Q: The target is a Schleiferiaceae protein annotated as DNA mismatch repair protein MutT, and the binder is an antibody Fv.

Target sequence: MGKRFSIRVYAIIDLDSANHILATREFYKGVEMVKFPGGGMQWGEGIFDALHRELSEELGLELYDAEQFYVYEKPIISVFDPEISVIPIYYRVYPKQSFEIRNNEILQLLPLSVSESSINLLTFENDRQAMLYYLKNFSKK

Starting Fv: VH: EVKLVESEGGLVQPGSSMKFSCTASGFTFKYREMAWVRQVPGKGLEWVANINSNGGEIDYLDSLKSRFIISRDNAKNILYLQMSSLKSEDTATYYCARLPKKKFFRYWGQGTTLTVSS VL: DIVMTQSQKFMSTSVGDRVSVTCKASQNIYDEVAWYQQKPGQSPKALIYSASNRLSGVPDRFTGSGSGTDFTLTINNVQSEDLAYFCQQYDDLPLTFGGGTKLEIK

What is the site like?

A: It spans an acidic helix bearing E54, E57 and E58, and loops around K29, Q42 to W43, and E105 to I106. Numbering runs sequentially along each chain, without an antibody scheme. All structures here are modelled, so every binding effect is a prediction, not a measurement.

Q: I can only afford variants that improve binding. Does heavy-chain G to L at position 56, with light-chain Y to D at position 30, qualify?

A: It doesn't; predicted binding goes down. In the parent, the best design so far, heavy-chain G56 has no lasting contact and light-chain Y30 rests against target K29. The variant cannot be placed reliably, and this round cannot separate the two changes.

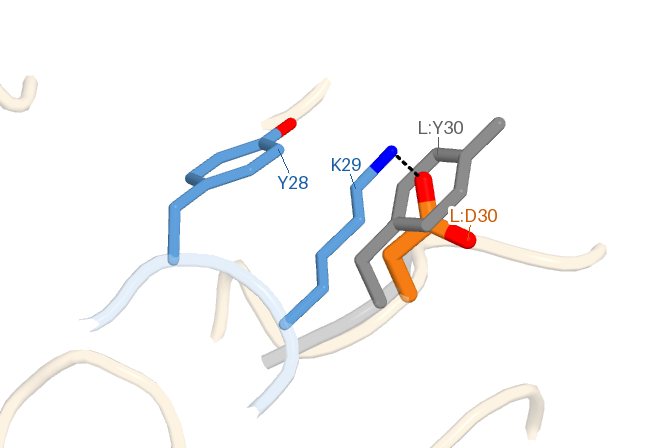
Light-chain Y to D at position 30 near target Y28 and K29, with the old side chain gray, the new one orange and target residues blue. Throughout, dashed lines are the polar contacts of just the one model drawn; the text follows the consensus of the predictions, so the two can differ.

Q: How does heavy-chain P to R at position 100 alter recognition of the target?

A: Predicted recognition is about the same, so the parent stays. Like proline, this CDR-H3 arginine touches target I106. It adds a salt bridge to target E105 and a hydrogen bond to the target E57 backbone, while light-chain E32 pairs with target K29. These extra contacts don't explain the flat result.

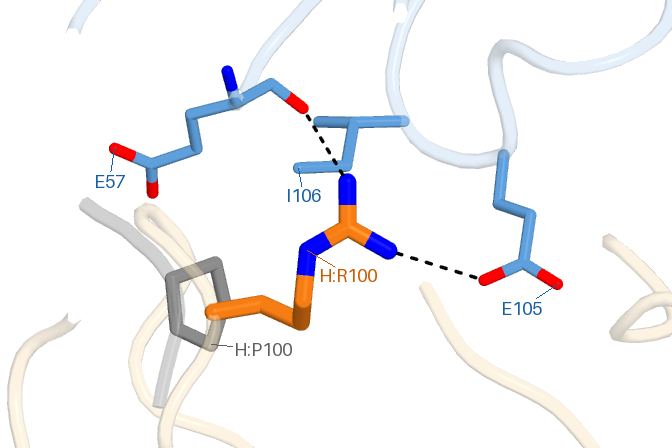
Heavy-chain P to R at position 100, with target E57, E105 and I106.

Q: Is light-chain Y to D at position 30, alone, an upgrade or a downgrade?

A: A large predicted downgrade, again with no trustworthy pose. The CDR-L1 tyrosine probably gives target K29 a broad surface to lie against, which a short aspartate cannot replace despite its complementary charge.

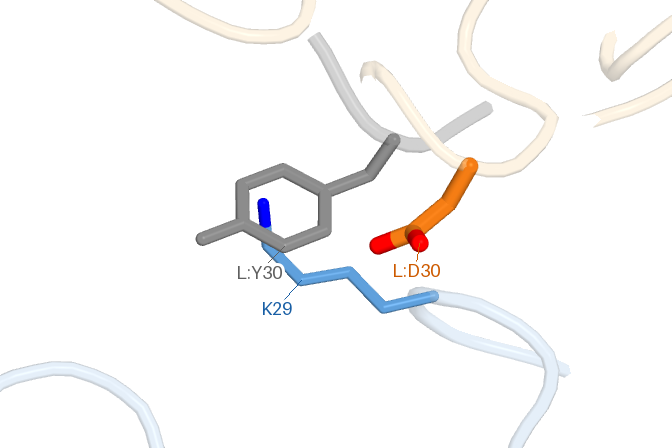
Light-chain Y to D at position 30, with target K29.

Q: Is binding enhanced by heavy-chain N to Y at position 52 plus heavy-chain K to W at position 102?

A: No, it is predicted to be greatly diminished. The parent's heavy-chain N52 touches target Q42, while K102 has no stable partner. Either bulky ring might crowd the interface, but the variant's placement is too uncertain to tell.

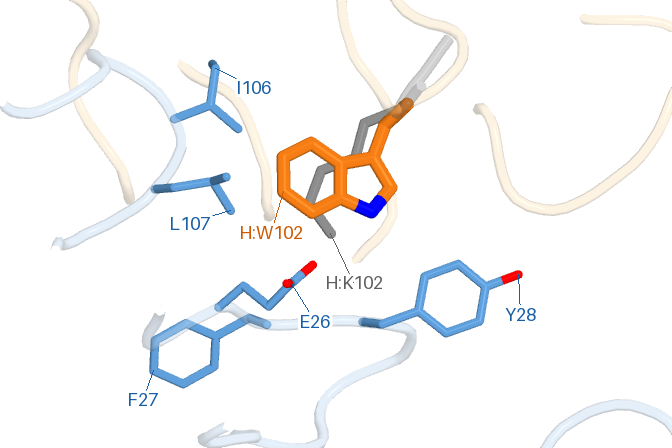
Heavy-chain K to W at position 102, with target E26, F27, Y28, I106 and L107.

Q: Does light-chain S to Y at position 56 earn a place in my budget?

A: It doesn't; modelled binding falls. This CDR-L2 serine sits against target E105 and hydrogen-bonds to it through its own backbone. Tyrosine keeps neither contact, perhaps because it is too large to sit so close.

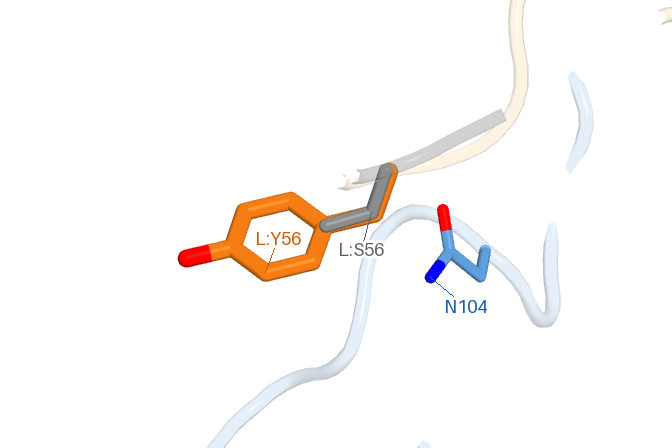
Light-chain S to Y at position 56 near target N104, with the old binder overlaid on the new pose.

Q: What does heavy-chain R to H at position 32 do to recognition?

A: It is essentially unchanged in the prediction. Both residues lean on target E57 from CDR-H1, suggesting that arginine's full charge matters little in this parent. The starting design is kept.

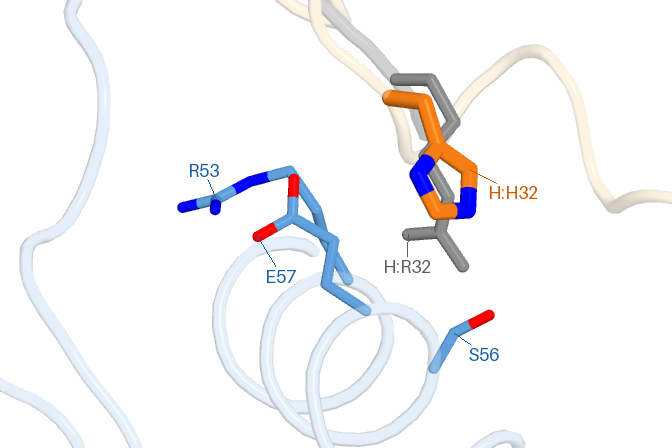
Heavy-chain R to H at position 32, with target R53, S56 and E57.

Q: Take two heavy-chain changes, Y to L at position 31 and G to L at position 56. Upgrade or downgrade?

A: A predicted upgrade, and both enter the parent. Tyrosine 31 covers target H52, R53 and S56, whereas leucine touches only R53. In CDR-H2, leucine 56 gives target W43 a hydrophobic partner that glycine cannot supply.

Nearby, heavy-chain E57 gains contact with target Q42 and a hydrogen bond to the W43 backbone. Heavy-chain R32 bonds to target S56, and heavy-chain S53 loses its bond to target Q42. Covering W43 plausibly helps, but neither change is tested alone.

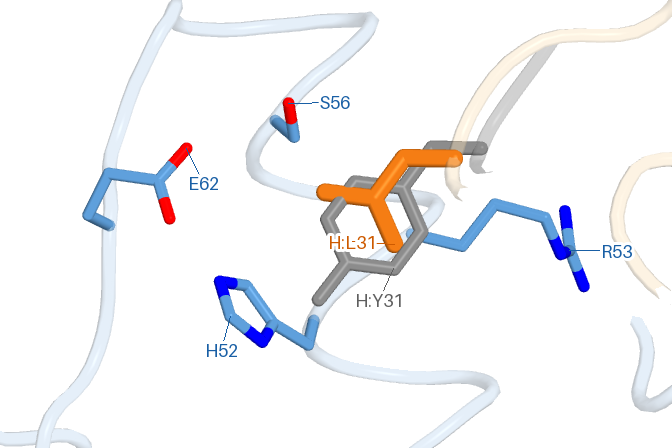
Heavy-chain Y to L at position 31, with target H52, R53, S56 and E62.

Q: On that parent, does heavy-chain P to R at position 100, with light-chain Y to N at position 49, enhance binding?

A: Yes, predicted binding is greatly enhanced, and both are carried forward. Arginine keeps proline's contact with target I106, forms salt bridges with target E57 and E105, and bonds to the backbone of that E57. At framework position 49, asparagine retains tyrosine's hydrogen bond to the target E105 backbone without the packing.

Light-chain N53 now bonds to that backbone too, and heavy-chain R32 trades its bond to target S56 for a salt bridge with target E57. Since arginine alone is neutral in the starting design, the smaller residue at 49 may be what lets it pay off.

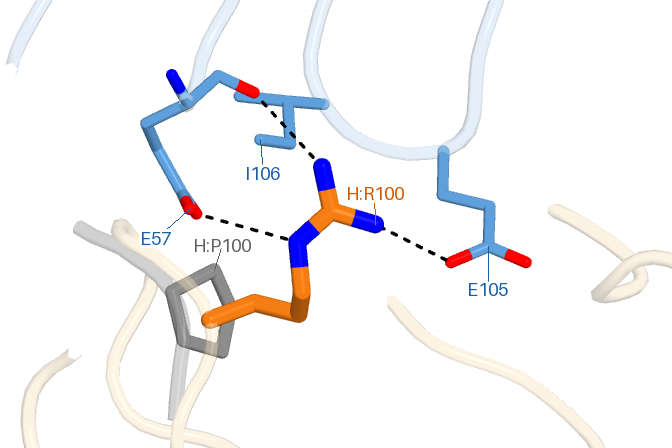
Heavy-chain P to R at position 100, beside target E57, E105 and I106.

Q: Does light-chain N to R at position 53 qualify for the budget?

A: It qualifies; computed binding goes up, making this the parent. The CDR-L2 asparagine's bond to the target E105 backbone gives way to packing along E105, I106 and L107, so arginine's reach is the likely benefit. Heavy-chain K102 gains a bond to the target I106 backbone, heavy-chain F104 meets I106, and light-chain S56 meets target E105. Heavy-chain R32 loses its salt bridge.

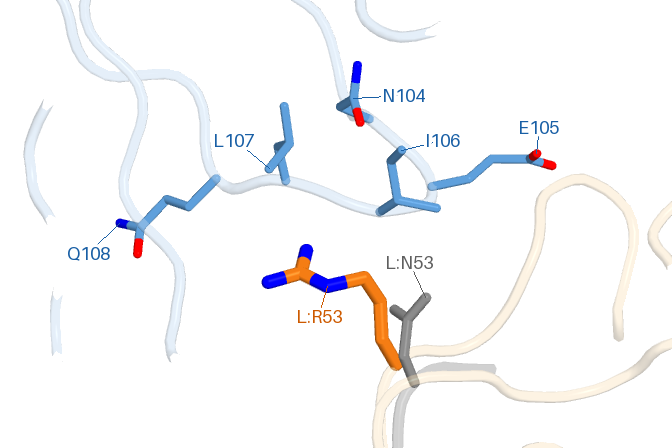
Light-chain N to R at position 53, with target N104 through Q108.

Q: How does light-chain N to I at position 49 affect recognition?

A: Predicted recognition worsens. Isoleucine's side chain cannot make asparagine's hydrogen bond and only grazes target E105 and I106. Light-chain R53 takes up a bond to the E105 backbone but leaves target L107, while heavy-chain K102 loses its backbone bond and light-chain S56 its packing. A polar group seems useful here.

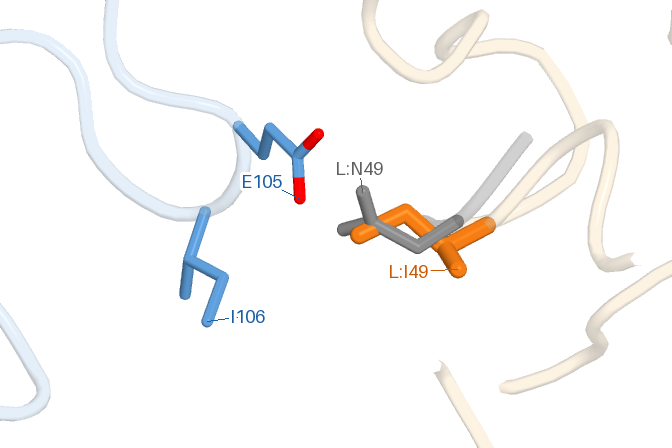
Light-chain N to I at position 49, with target E105 and I106.

Q: Is heavy-chain L to V at position 31, with light-chain E to D at position 32, a step up or down?

A: A step down, as modelled. Leucine touches target H52 in this parent, and valine touches both H52 and R53. Either acid pairs with target K29. Heavy-chain R32 gains bonds to target S56 and E57, while heavy-chain E57 stops packing against target W43. The contacts don't clearly explain the decline.

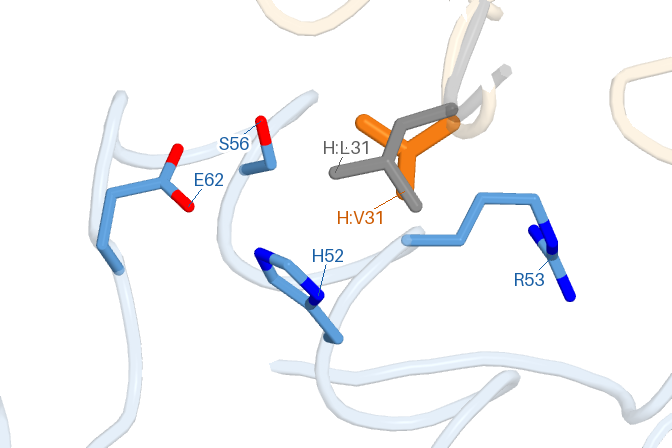
Heavy-chain L to V at position 31, with target H52, R53, S56 and E62.

Q: Is binding enhanced by heavy-chain N to M at position 52 with light-chain R to N at position 53?

A: No, it is predicted to diminish. Methionine merely rests on target Q42, where the parent's asparagine makes a hydrogen bond. Position 53 swaps its broad packing for a bond to the target E105 backbone. Heavy-chain L56 leaves target W43, and heavy-chain K102 and light-chain N49 lose their bonds to the target backbone. The reversal probably contributes, given its earlier solo round, but methionine's share is unknown.

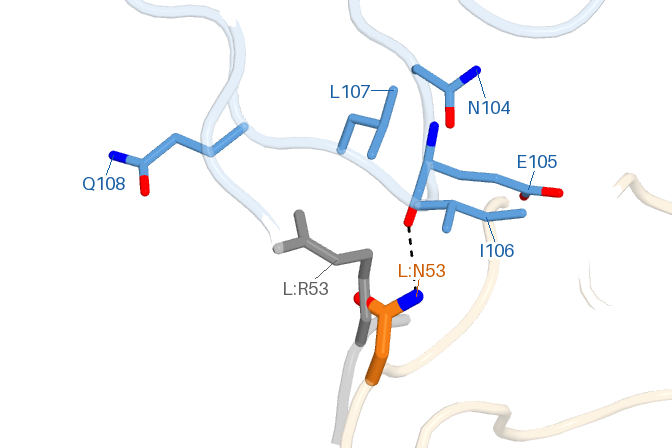
Light-chain R to N at position 53, with target N104 through Q108.

Q: Is heavy-chain F to I at position 104 worth my budget?

A: It isn't; expected binding drops sharply. Phenylalanine lies against target I106, while isoleucine finds no consistent contact. Heavy-chain R100 also loses its bonds to target E57, and heavy-chain K102 its bond to target I106, suggesting that the ring braces CDR-H3.

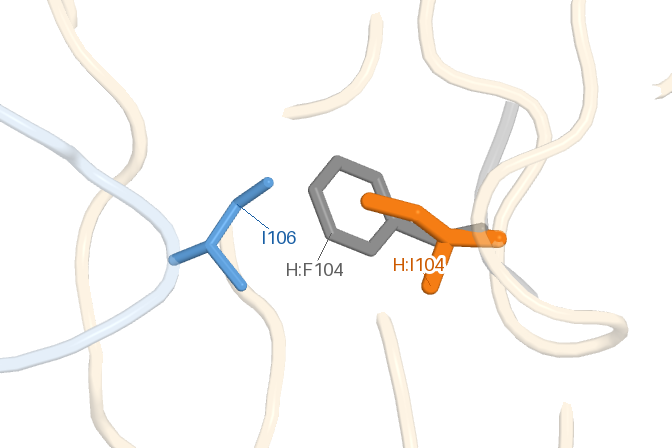
Heavy-chain F to I at position 104, with target I106.

Q: How does light-chain N to Y at position 49 alter recognition?

A: Predicted recognition worsens greatly. Tyrosine keeps the bond to the target E105 backbone and adds a bond and packing at I106, while light-chain D31 and E32 gain packing against target K29. But heavy-chain R100 loses its salt bridge to target E105 and its bond to the target E57 backbone, and heavy-chain K101 loses its bond to target G38. The ring apparently gains its contacts at the expense of CDR-H3.

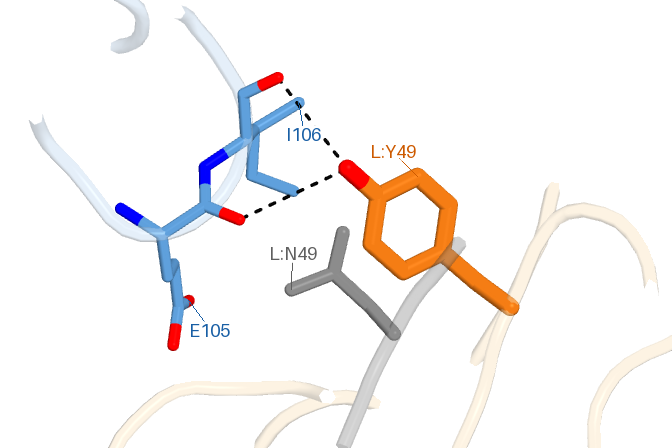
Light-chain N to Y at position 49, with target E105 and I106.

Q: Does heavy-chain R to K at position 100, with light-chain E to L at position 32, enhance binding?

A: No, computed binding is much diminished. Lysine keeps arginine's packing and backbone bond but neither salt bridge. Leucine touches target Y28 and K29 but gives up glutamate's charge pairing with K29. Heavy-chain K101 loses its bond to target G38, and heavy-chain K102 leaves target I106. The lost salt bridges are a plausible cause, though neither change is isolated.

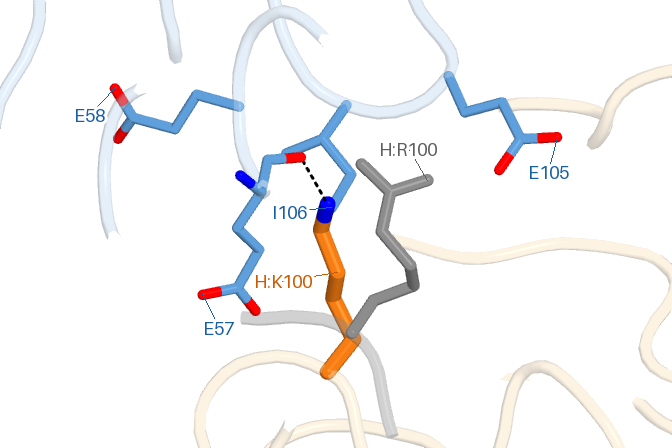
Heavy-chain R to K at position 100, with target E57, E58, E105 and I106.

Q: Which design comes out best overall?

A: The one from round nine, with heavy-chain L31, L56 and R100 and light-chain N49 and R53. Its interface is modelled with confidence, and its predicted binding is far better than the starting design's.

Its sequence: VH: EVKLVESEGGLVQPGSSMKFSCTASGFTFKLREMAWVRQVPGKGLEWVANINSNGLEIDYLDSLKSRFIISRDNAKNILYLQMSSLKSEDTATYYCARLRKKKFFRYWGQGTTLTVSS VL: DIVMTQSQKFMSTSVGDRVSVTCKASQNIYDEVAWYQQKPGQSPKALINSASRRLSGVPDRFTGSGSGTDFTLTINNVQSEDLAYFCQQYDDLPLTFGGGTKLEIK

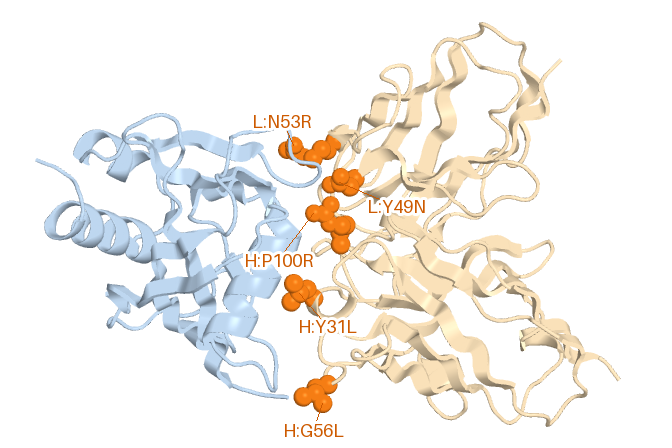
The whole final complex, with the target pale blue, the binder pale orange and side chains that differ from the start as orange spheres.

Q: So what does this target want from a binder?

A: The predictions favor a basic CDR-H3 facing the target's acids: heavy-chain R100 spanning target E57 and E105, heavy-chain K101 pairing with target E54 and E58, and heavy-chain R106 with target E105. Along the target's E105 to L107 loop, they favor an aromatic ring at heavy-chain 104 and, on the light chain, a compact hydrogen bonder at 49, a long arginine at 53 and a small residue at 56.

At the edges, the favored design holds target K29 with light-chain Y30 and E32, a ring and an acid. It meets target Q42 and W43 with polar heavy-chain N52 and hydrophobic heavy-chain L56, though support for these two and for E32 comes only from paired changes.

The predictions argue against removing the rings at light-chain 30 and heavy-chain 104, or putting tyrosine at light-chain 49 or 56. Extra contacts at one position appear to be a poor trade when they loosen CDR-H3.